Design review of a minibinder against a ricin B lectin domain-containing protein

The target was a ricin B lectin domain-containing protein from Mortierellaceae.

Target sequence: MVKRFPHGQQFQLKLRDENLVIDVKEGSVDGGAEIIVWSNTNGDNQKWTYEDGQIKNVKSGLVLTAGGLSANVNVAQFEGQGSDAQRYDYDDYTISTKEDEDLVLGVKSKAEGATVALVRRDNDDFKQMWEIVAL

Starting binder sequence: DEELTDEEQLKALEKLLRRVKSEIAMYQWVYKQLEGLGMGGSPEMREVIAELEFLRKREEEVEGLVEEYRERVRRERQ

Modelled complex:
């Protein structure tokens, strides 16, 4: 069981109890591309590395970027700049921003194609709980 | 006192320009996210607008330097 983001190792981020992983929509390599959940295809657009607090996509080289440090902002990929909107921690199934641990990654539904956003932390909501699947 | 060739300096400036343009694109996207949430009058939006203004001025400055060094490199090749 992976308890922390691994370093120097690729991983997937799987929605807890679902067969859905964090995915760059349509395998895009462009900045601004939407981040969703999708069934596991083993595609490189569903694989991530962790460096300098940033969650970097294997296919694009871009990092998860929140649209601000506020609840309900969407997440996309952009060049890593070390901003507060690009730095995350993992603890107990929760992926939170480093700056505000009550802002966490989640989805509004458990459906394929659902958009990943920052949501307010709710320790009873499985739509904001993720498993690190080391590869 | 590290001396870069004009070609090396041009490459560094072009890399800087690409990063400035990427940062502008990111803040433009942030602007749209906040606008869609009805936060157009928020302190967060004011910070985004200020950052975009700063970055566009920086973009102009770096574009000027890129043009200056393109001229230097062109002269050296003649």

All structures and outcomes here are computational predictions, and none has been tested experimentally.

The first step combined K21R and A25G in the binder's first helix, and predicted binding was essentially unaltered. The starting design had no reliable docking position. In the variant, R21 found no lasting partner and G25 only grazed target F78, so the start remained the current lead.

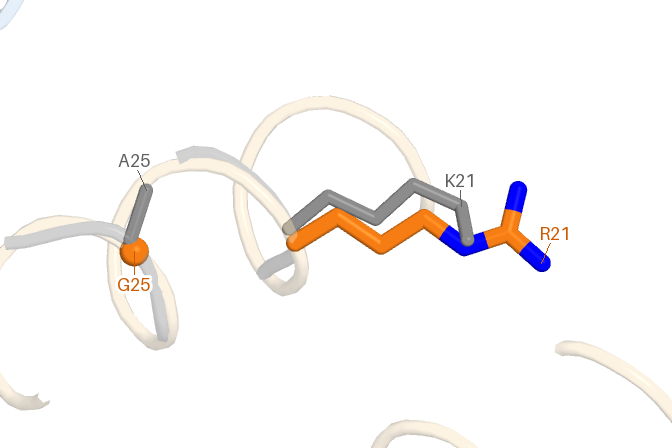
K21R and A25G, with no target residue near enough to draw; close-ups show old side chains in gray, new ones in orange and target residues in blue. These views use one predicted model apiece and draw its polar contacts as dashes; only those that persist from model to model count as bonds in the text.

Modelled binding by the R19K, E23K and M26E variant trailed that of the current lead. These first-helix mutations reversed one charge and replaced a greasy methionine with an acid. Neither design docked convincingly, so no contact explained the loss, and the mutations were dropped.

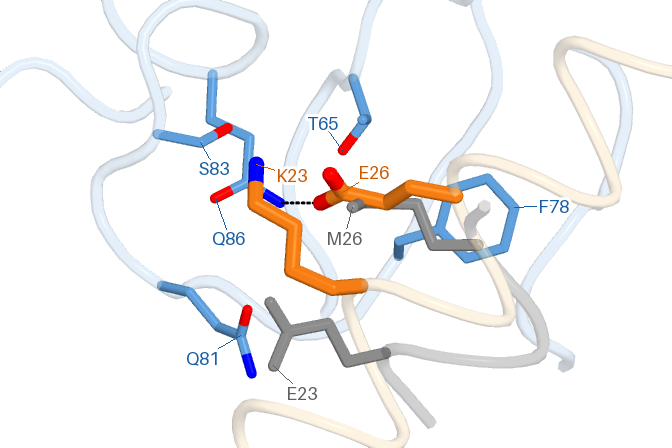
M26E and E23K near target T65, F78 and Q81.

With M39F in the binder's loop and E44T in its second helix, the design was predicted to underperform the current lead. Adding a ring and removing a charge left the binding mode unresolved, and neither mutation was kept.

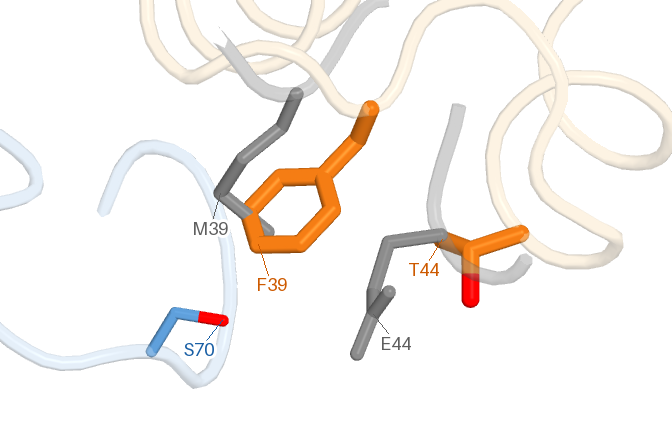
M39F and E44T with target S70.

Next came R19K, M26R and Q33N, a predicted loss that was also discarded. The binder again had no settled placement. Both charged replacements for M26 had now appeared in poorer designs, though each came with other mutations, including R19K.

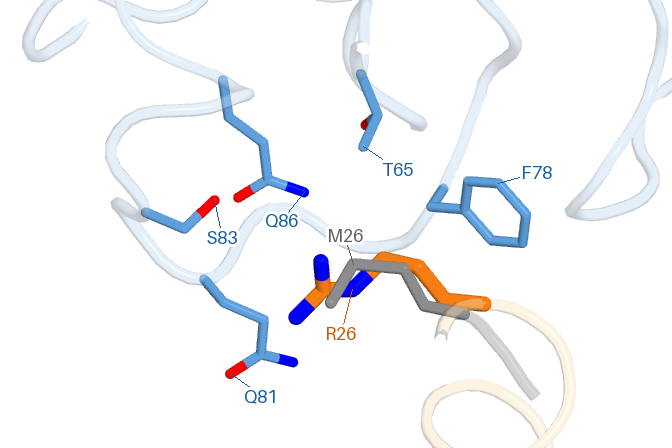
M26R near target T65, F78 and Q81.

For Q33L alone, the predicted interface was worse than that of the current lead. Leucine cannot make the side-chain hydrogen bonds that glutamine can, which may have mattered, but there was no dependable complex in which to check. Q33 stayed.

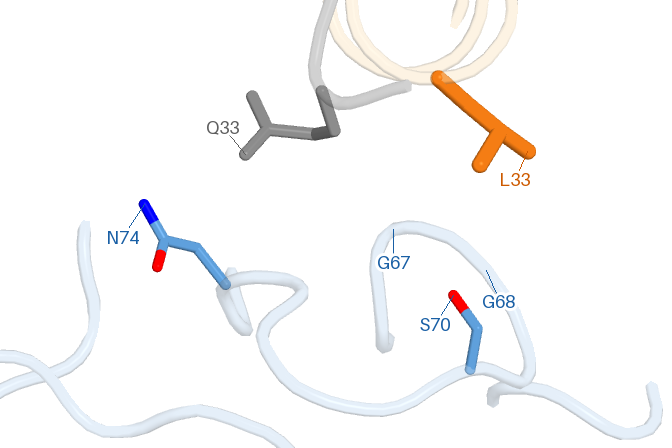
Q33L near target G67, G68, S70 and N74.

When R19E, L34F and L37Y were made together, binding was expected to be poorer. A charge reversal and two bulky rings on the first helix still produced no credible docking, leaving the cause unclear. The set was dropped.

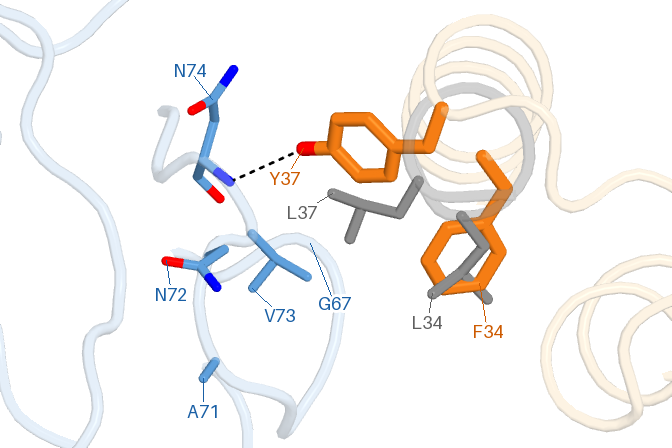
L37Y and L34F near target G67, N72, V73 and N74.

Following A25L and M26V, predicted binding was reduced. The pair enlarged one first-helix side chain and made its neighbor short and branched. With the complex still uncertain, neither could be singled out, and neither was retained.

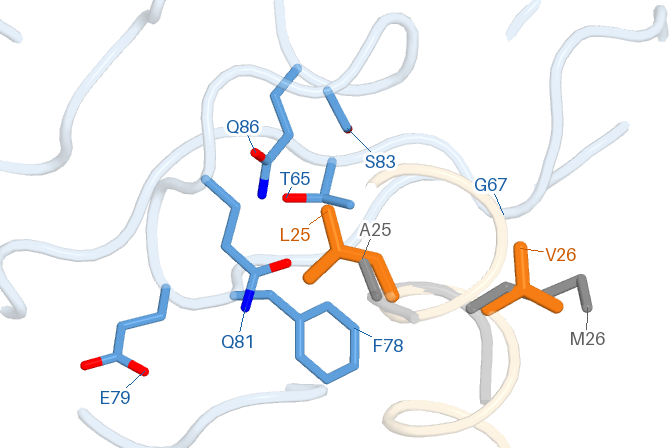
A25L and M26V near target T65, F78 and Q81, with the old binder laid onto the new pose.

Modelled binding by the A25S variant resembled that of the current lead. The added hydroxyl did not settle the binder on the target, and the starting sequence stayed in place.

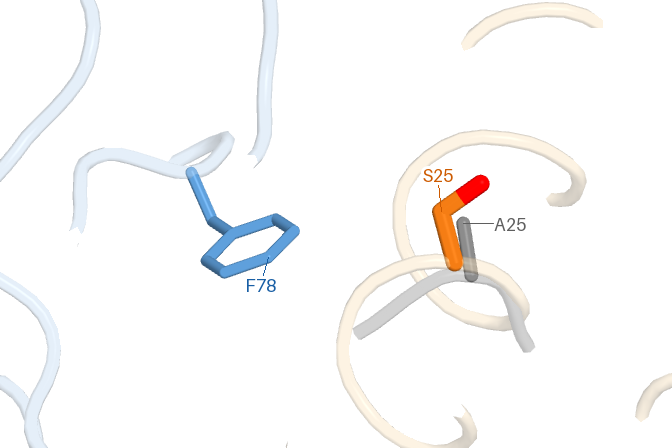
A25S beside target F78.

With V30M in the first helix, the binder was predicted to outperform the current lead by a wide margin. A well-defined complex appeared, with M30 resting against target G67 and the neighboring W29 lying across target T65 to G67, N74 to A76, and F78. Glycine has no side chain and leaves its backbone exposed, so a long, flexible methionine could plausibly cover a surface that valine could not reach. Methionine also suits a helix better than valine does. This variant became the current lead.

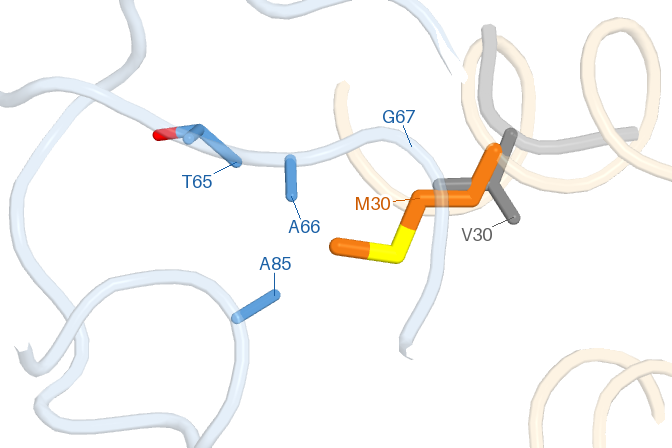
V30M with target T65, A66, G67 and A85.

The following step brought W29Y, M30V and E51M, and a large predicted loss. The defined complex disappeared, along with the broad footprint of W29 and the contact between M30 and target G67. E51, on the second helix, had held no steady contact. Undoing V30M was the likeliest cause, so this rejected variant said little about tyrosine at position 29.

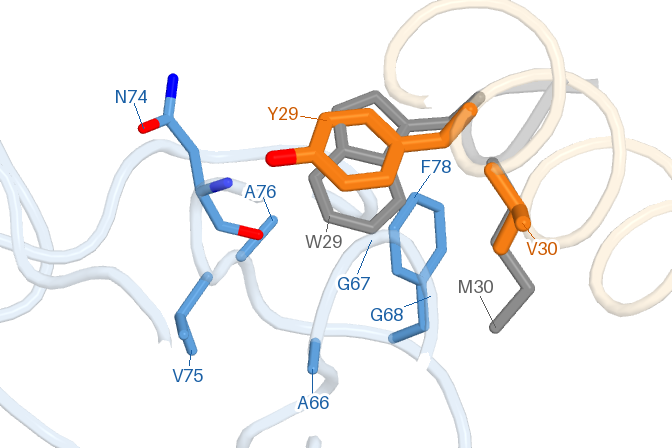
W29Y and M30V near target G67, N74, A76 and F78.

For E23A with W29F, the predicted interface was better than that of the current lead. F29 covered less than tryptophan had but kept target G67, A76 and F78, while A23 only brushed the target Q81 that E23 had leaned on. Elsewhere, binder S22 gained a hydrogen bond to target E79, and binder Q33 settled against target V73 and N74. The smaller side chains may have let the helix seat more closely, although their contributions could not be separated. Both were carried forward.

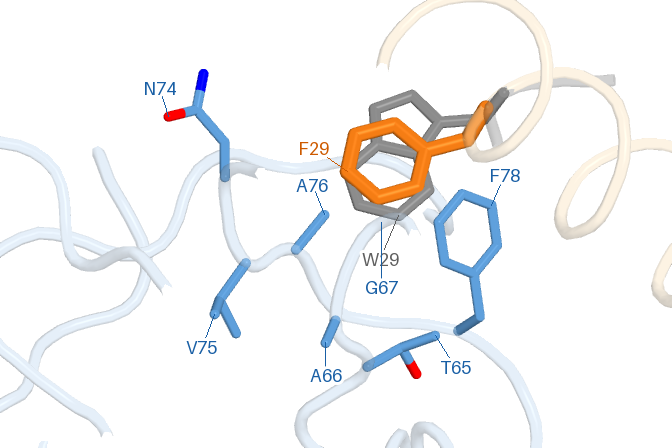
W29F with target G67, A76, F78 and nearby residues.

When Q33N was made, binding was expected to be comparable. The shorter amide kept the hydrogen bond to the backbone of target N74 and the contacts with target G67 and V73, but no longer packed against N74. Binder F29 picked up target N74 and V75, and binder R19 formed a salt bridge with target E79. Either amide seemed adequate here, and the current lead kept Q33.

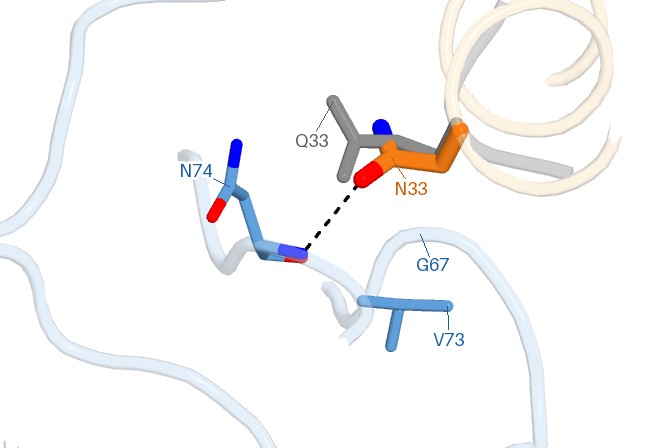
Q33N with target G67, V73 and N74.

Following M30Y and L34Q, predicted binding was reduced. Y30 spread from target G67 onto G68, and Q34 hydrogen-bonded to the G67 backbone, which leucine had only skimmed. F29 also gained contacts, but the binder lost the bond from S22 to target E79 and the packing of M26 on target T65 and M39 on target S70. Local gains had apparently shifted the binder at the expense of contacts on either side, and the pair was dropped.

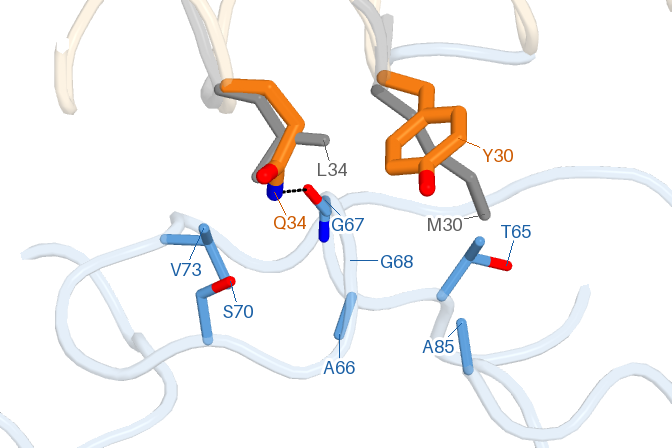
M30Y and L34Q near target G67, G68, S70 and V73.

Modelled binding by the S22E variant resembled that of the current lead. Glutamate still lay against target E79, but replaced serine's hydrogen bond with two negative charges close together. The contacts did not explain why this cost so little. S22 stayed.

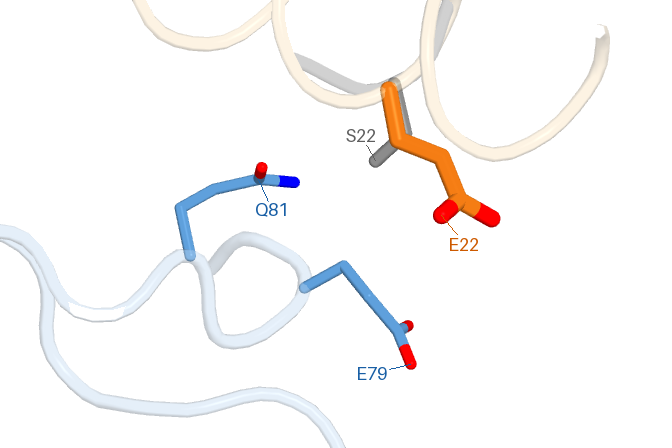
S22E with target E79 and Q81.

With A25S in place, now in a docked design, the binder was predicted to match the current lead. Alanine and serine both merely grazed target F78, suggesting that this position lay at the rim of the interface. The mutation was not kept.

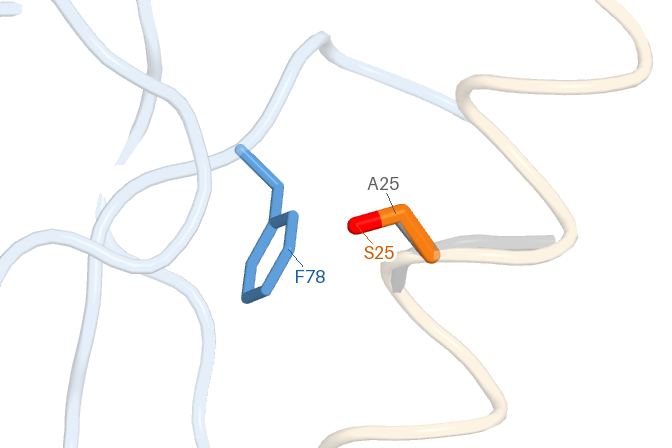
A25S alongside target F78.

Next came S22N, P43R and E60V, a predicted gain. N22 kept serine's hydrogen bond and packing with target E79, while positions 43 and 60, on the second helix, had no steady target contact before or after. Binder R19 gained a salt bridge with target E79 and a hydrogen bond to the target G80 backbone, and binder E44 bonded to the target L69 backbone. Removing proline may have adjusted the helix around E44, but no mutation was isolated. All three entered the current lead.

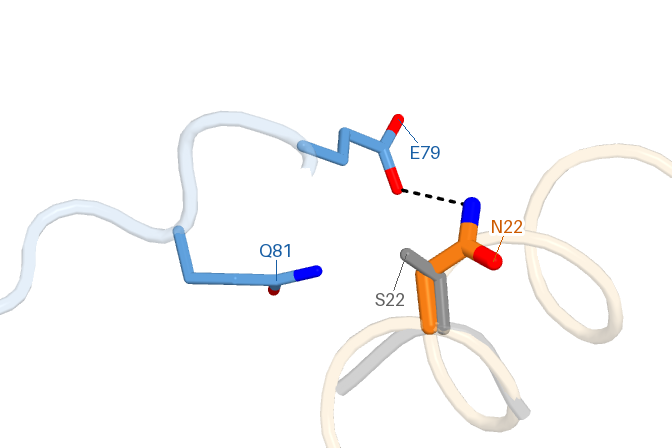
S22N with target E79 and Q81.

For L37Y with M39R, the predicted interface was worse than that of the current lead. Y37, late in the first helix, kept leucine's contact with target N72, added a hydrogen bond to its backbone and reached target V73. In the loop, R39 barely met target S70, where methionine had fitted closely. That lost packing may have outweighed the new bond, and neither mutation was retained.

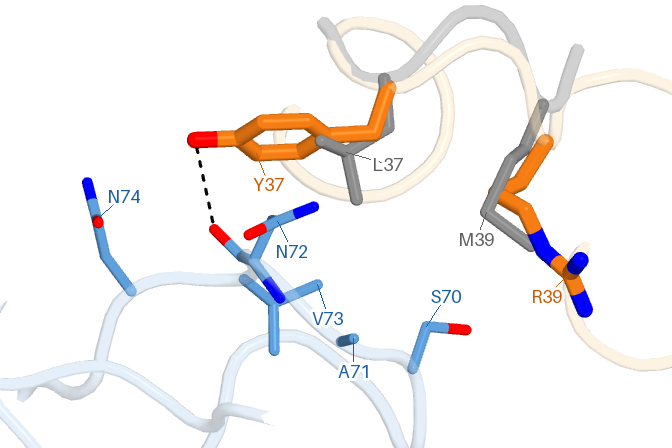
L37Y and M39R near target S70, N72 and V73.

When R18F, A23V and L37Y were made together, binding was expected to be much poorer. F18 lost arginine's faint contact with target E79, V23 only brushed the target Q81 against which alanine now sat, and Y37 simply stayed on target N72. The bond from binder R19 to target G80 and the packing of binder N22 on target E79 also disappeared. This suggested that the early part of the helix had been unseated, and the set was discarded.

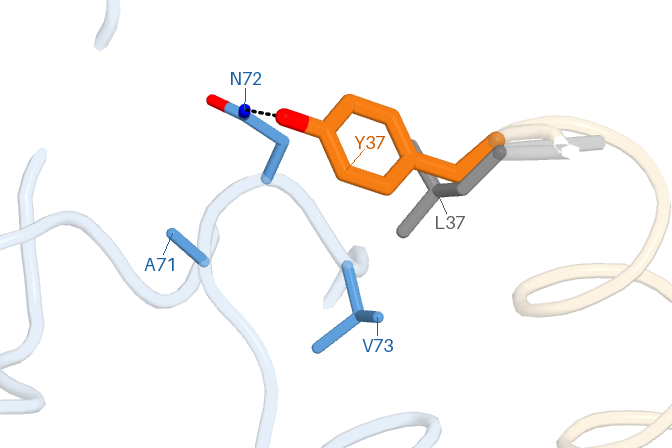
L37Y with target A71, N72 and V73.

Following F29L, predicted binding was sharply reduced. Phenylalanine had bridged target G67, A76 and F78, whereas the leucine variant had no reliable docking position. Since tryptophan had also supported a defined complex, a flat aromatic face, beyond mere hydrophobicity, appeared to be what this patch needed. F29 stayed.

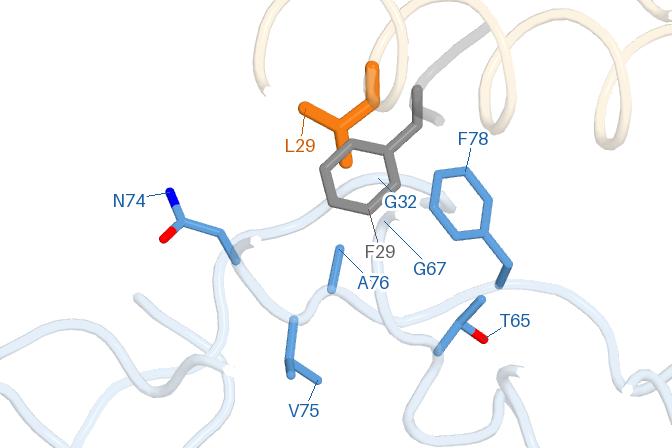
F29L near target G67, A76 and F78.

The best design overall carried S22N, E23A, W29F, V30M, P43R and E60V. It had a confidently modelled interface and was predicted to bind far better than the start.

Final binder sequence: DEELTDEEQLKALEKLLRRVKNAIAMYQFMYKQLEGLGMGGSREMREVIAELEFLRKREVEVEGLVEEYRERVRRERQ

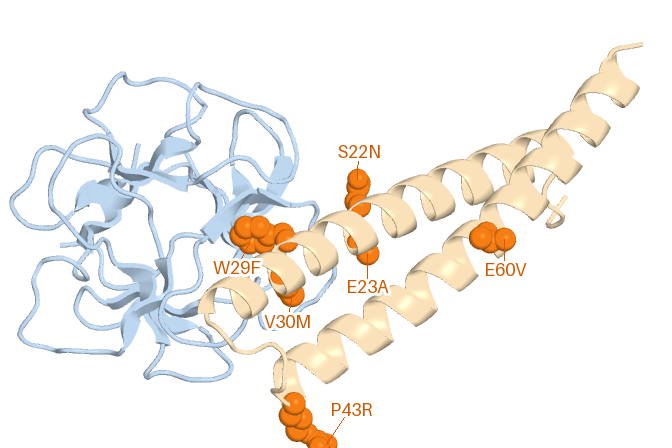
The whole final complex, with the target in pale blue, the binder in pale orange and side chains that differ from the start as orange spheres.

For this target, the predictions favor a helix laid across the surface from T65 to Q81, anchored by an aromatic residue at binder position 29 over target G67, A76 and F78, and by methionine at 30 against target G67. Those two positions have the clearest single-mutation evidence. Beside them, the models place M26 on target T65, F78 and Q81, and favor an amide at 33 that bonds to the target N74 backbone.

At one end, the favored design has R19 pairing with target E79 and bonding to G80 and Q81, a small polar residue at 22 facing target E79, and alanine at 23 against target Q81. At the other, it has nonpolar L37 and M39 on target N72 and S70, with E44 bonding to target L69 and S70. The predictions most clearly disfavor leucine at 29 and valine at 30, and also count against leucine at 33. Charged residues at 26 or 39, tyrosine at 30 or 37, and replacements for R19 appeared only in poorer designs, but always alongside other mutations, so they warrant caution rather than exclusion.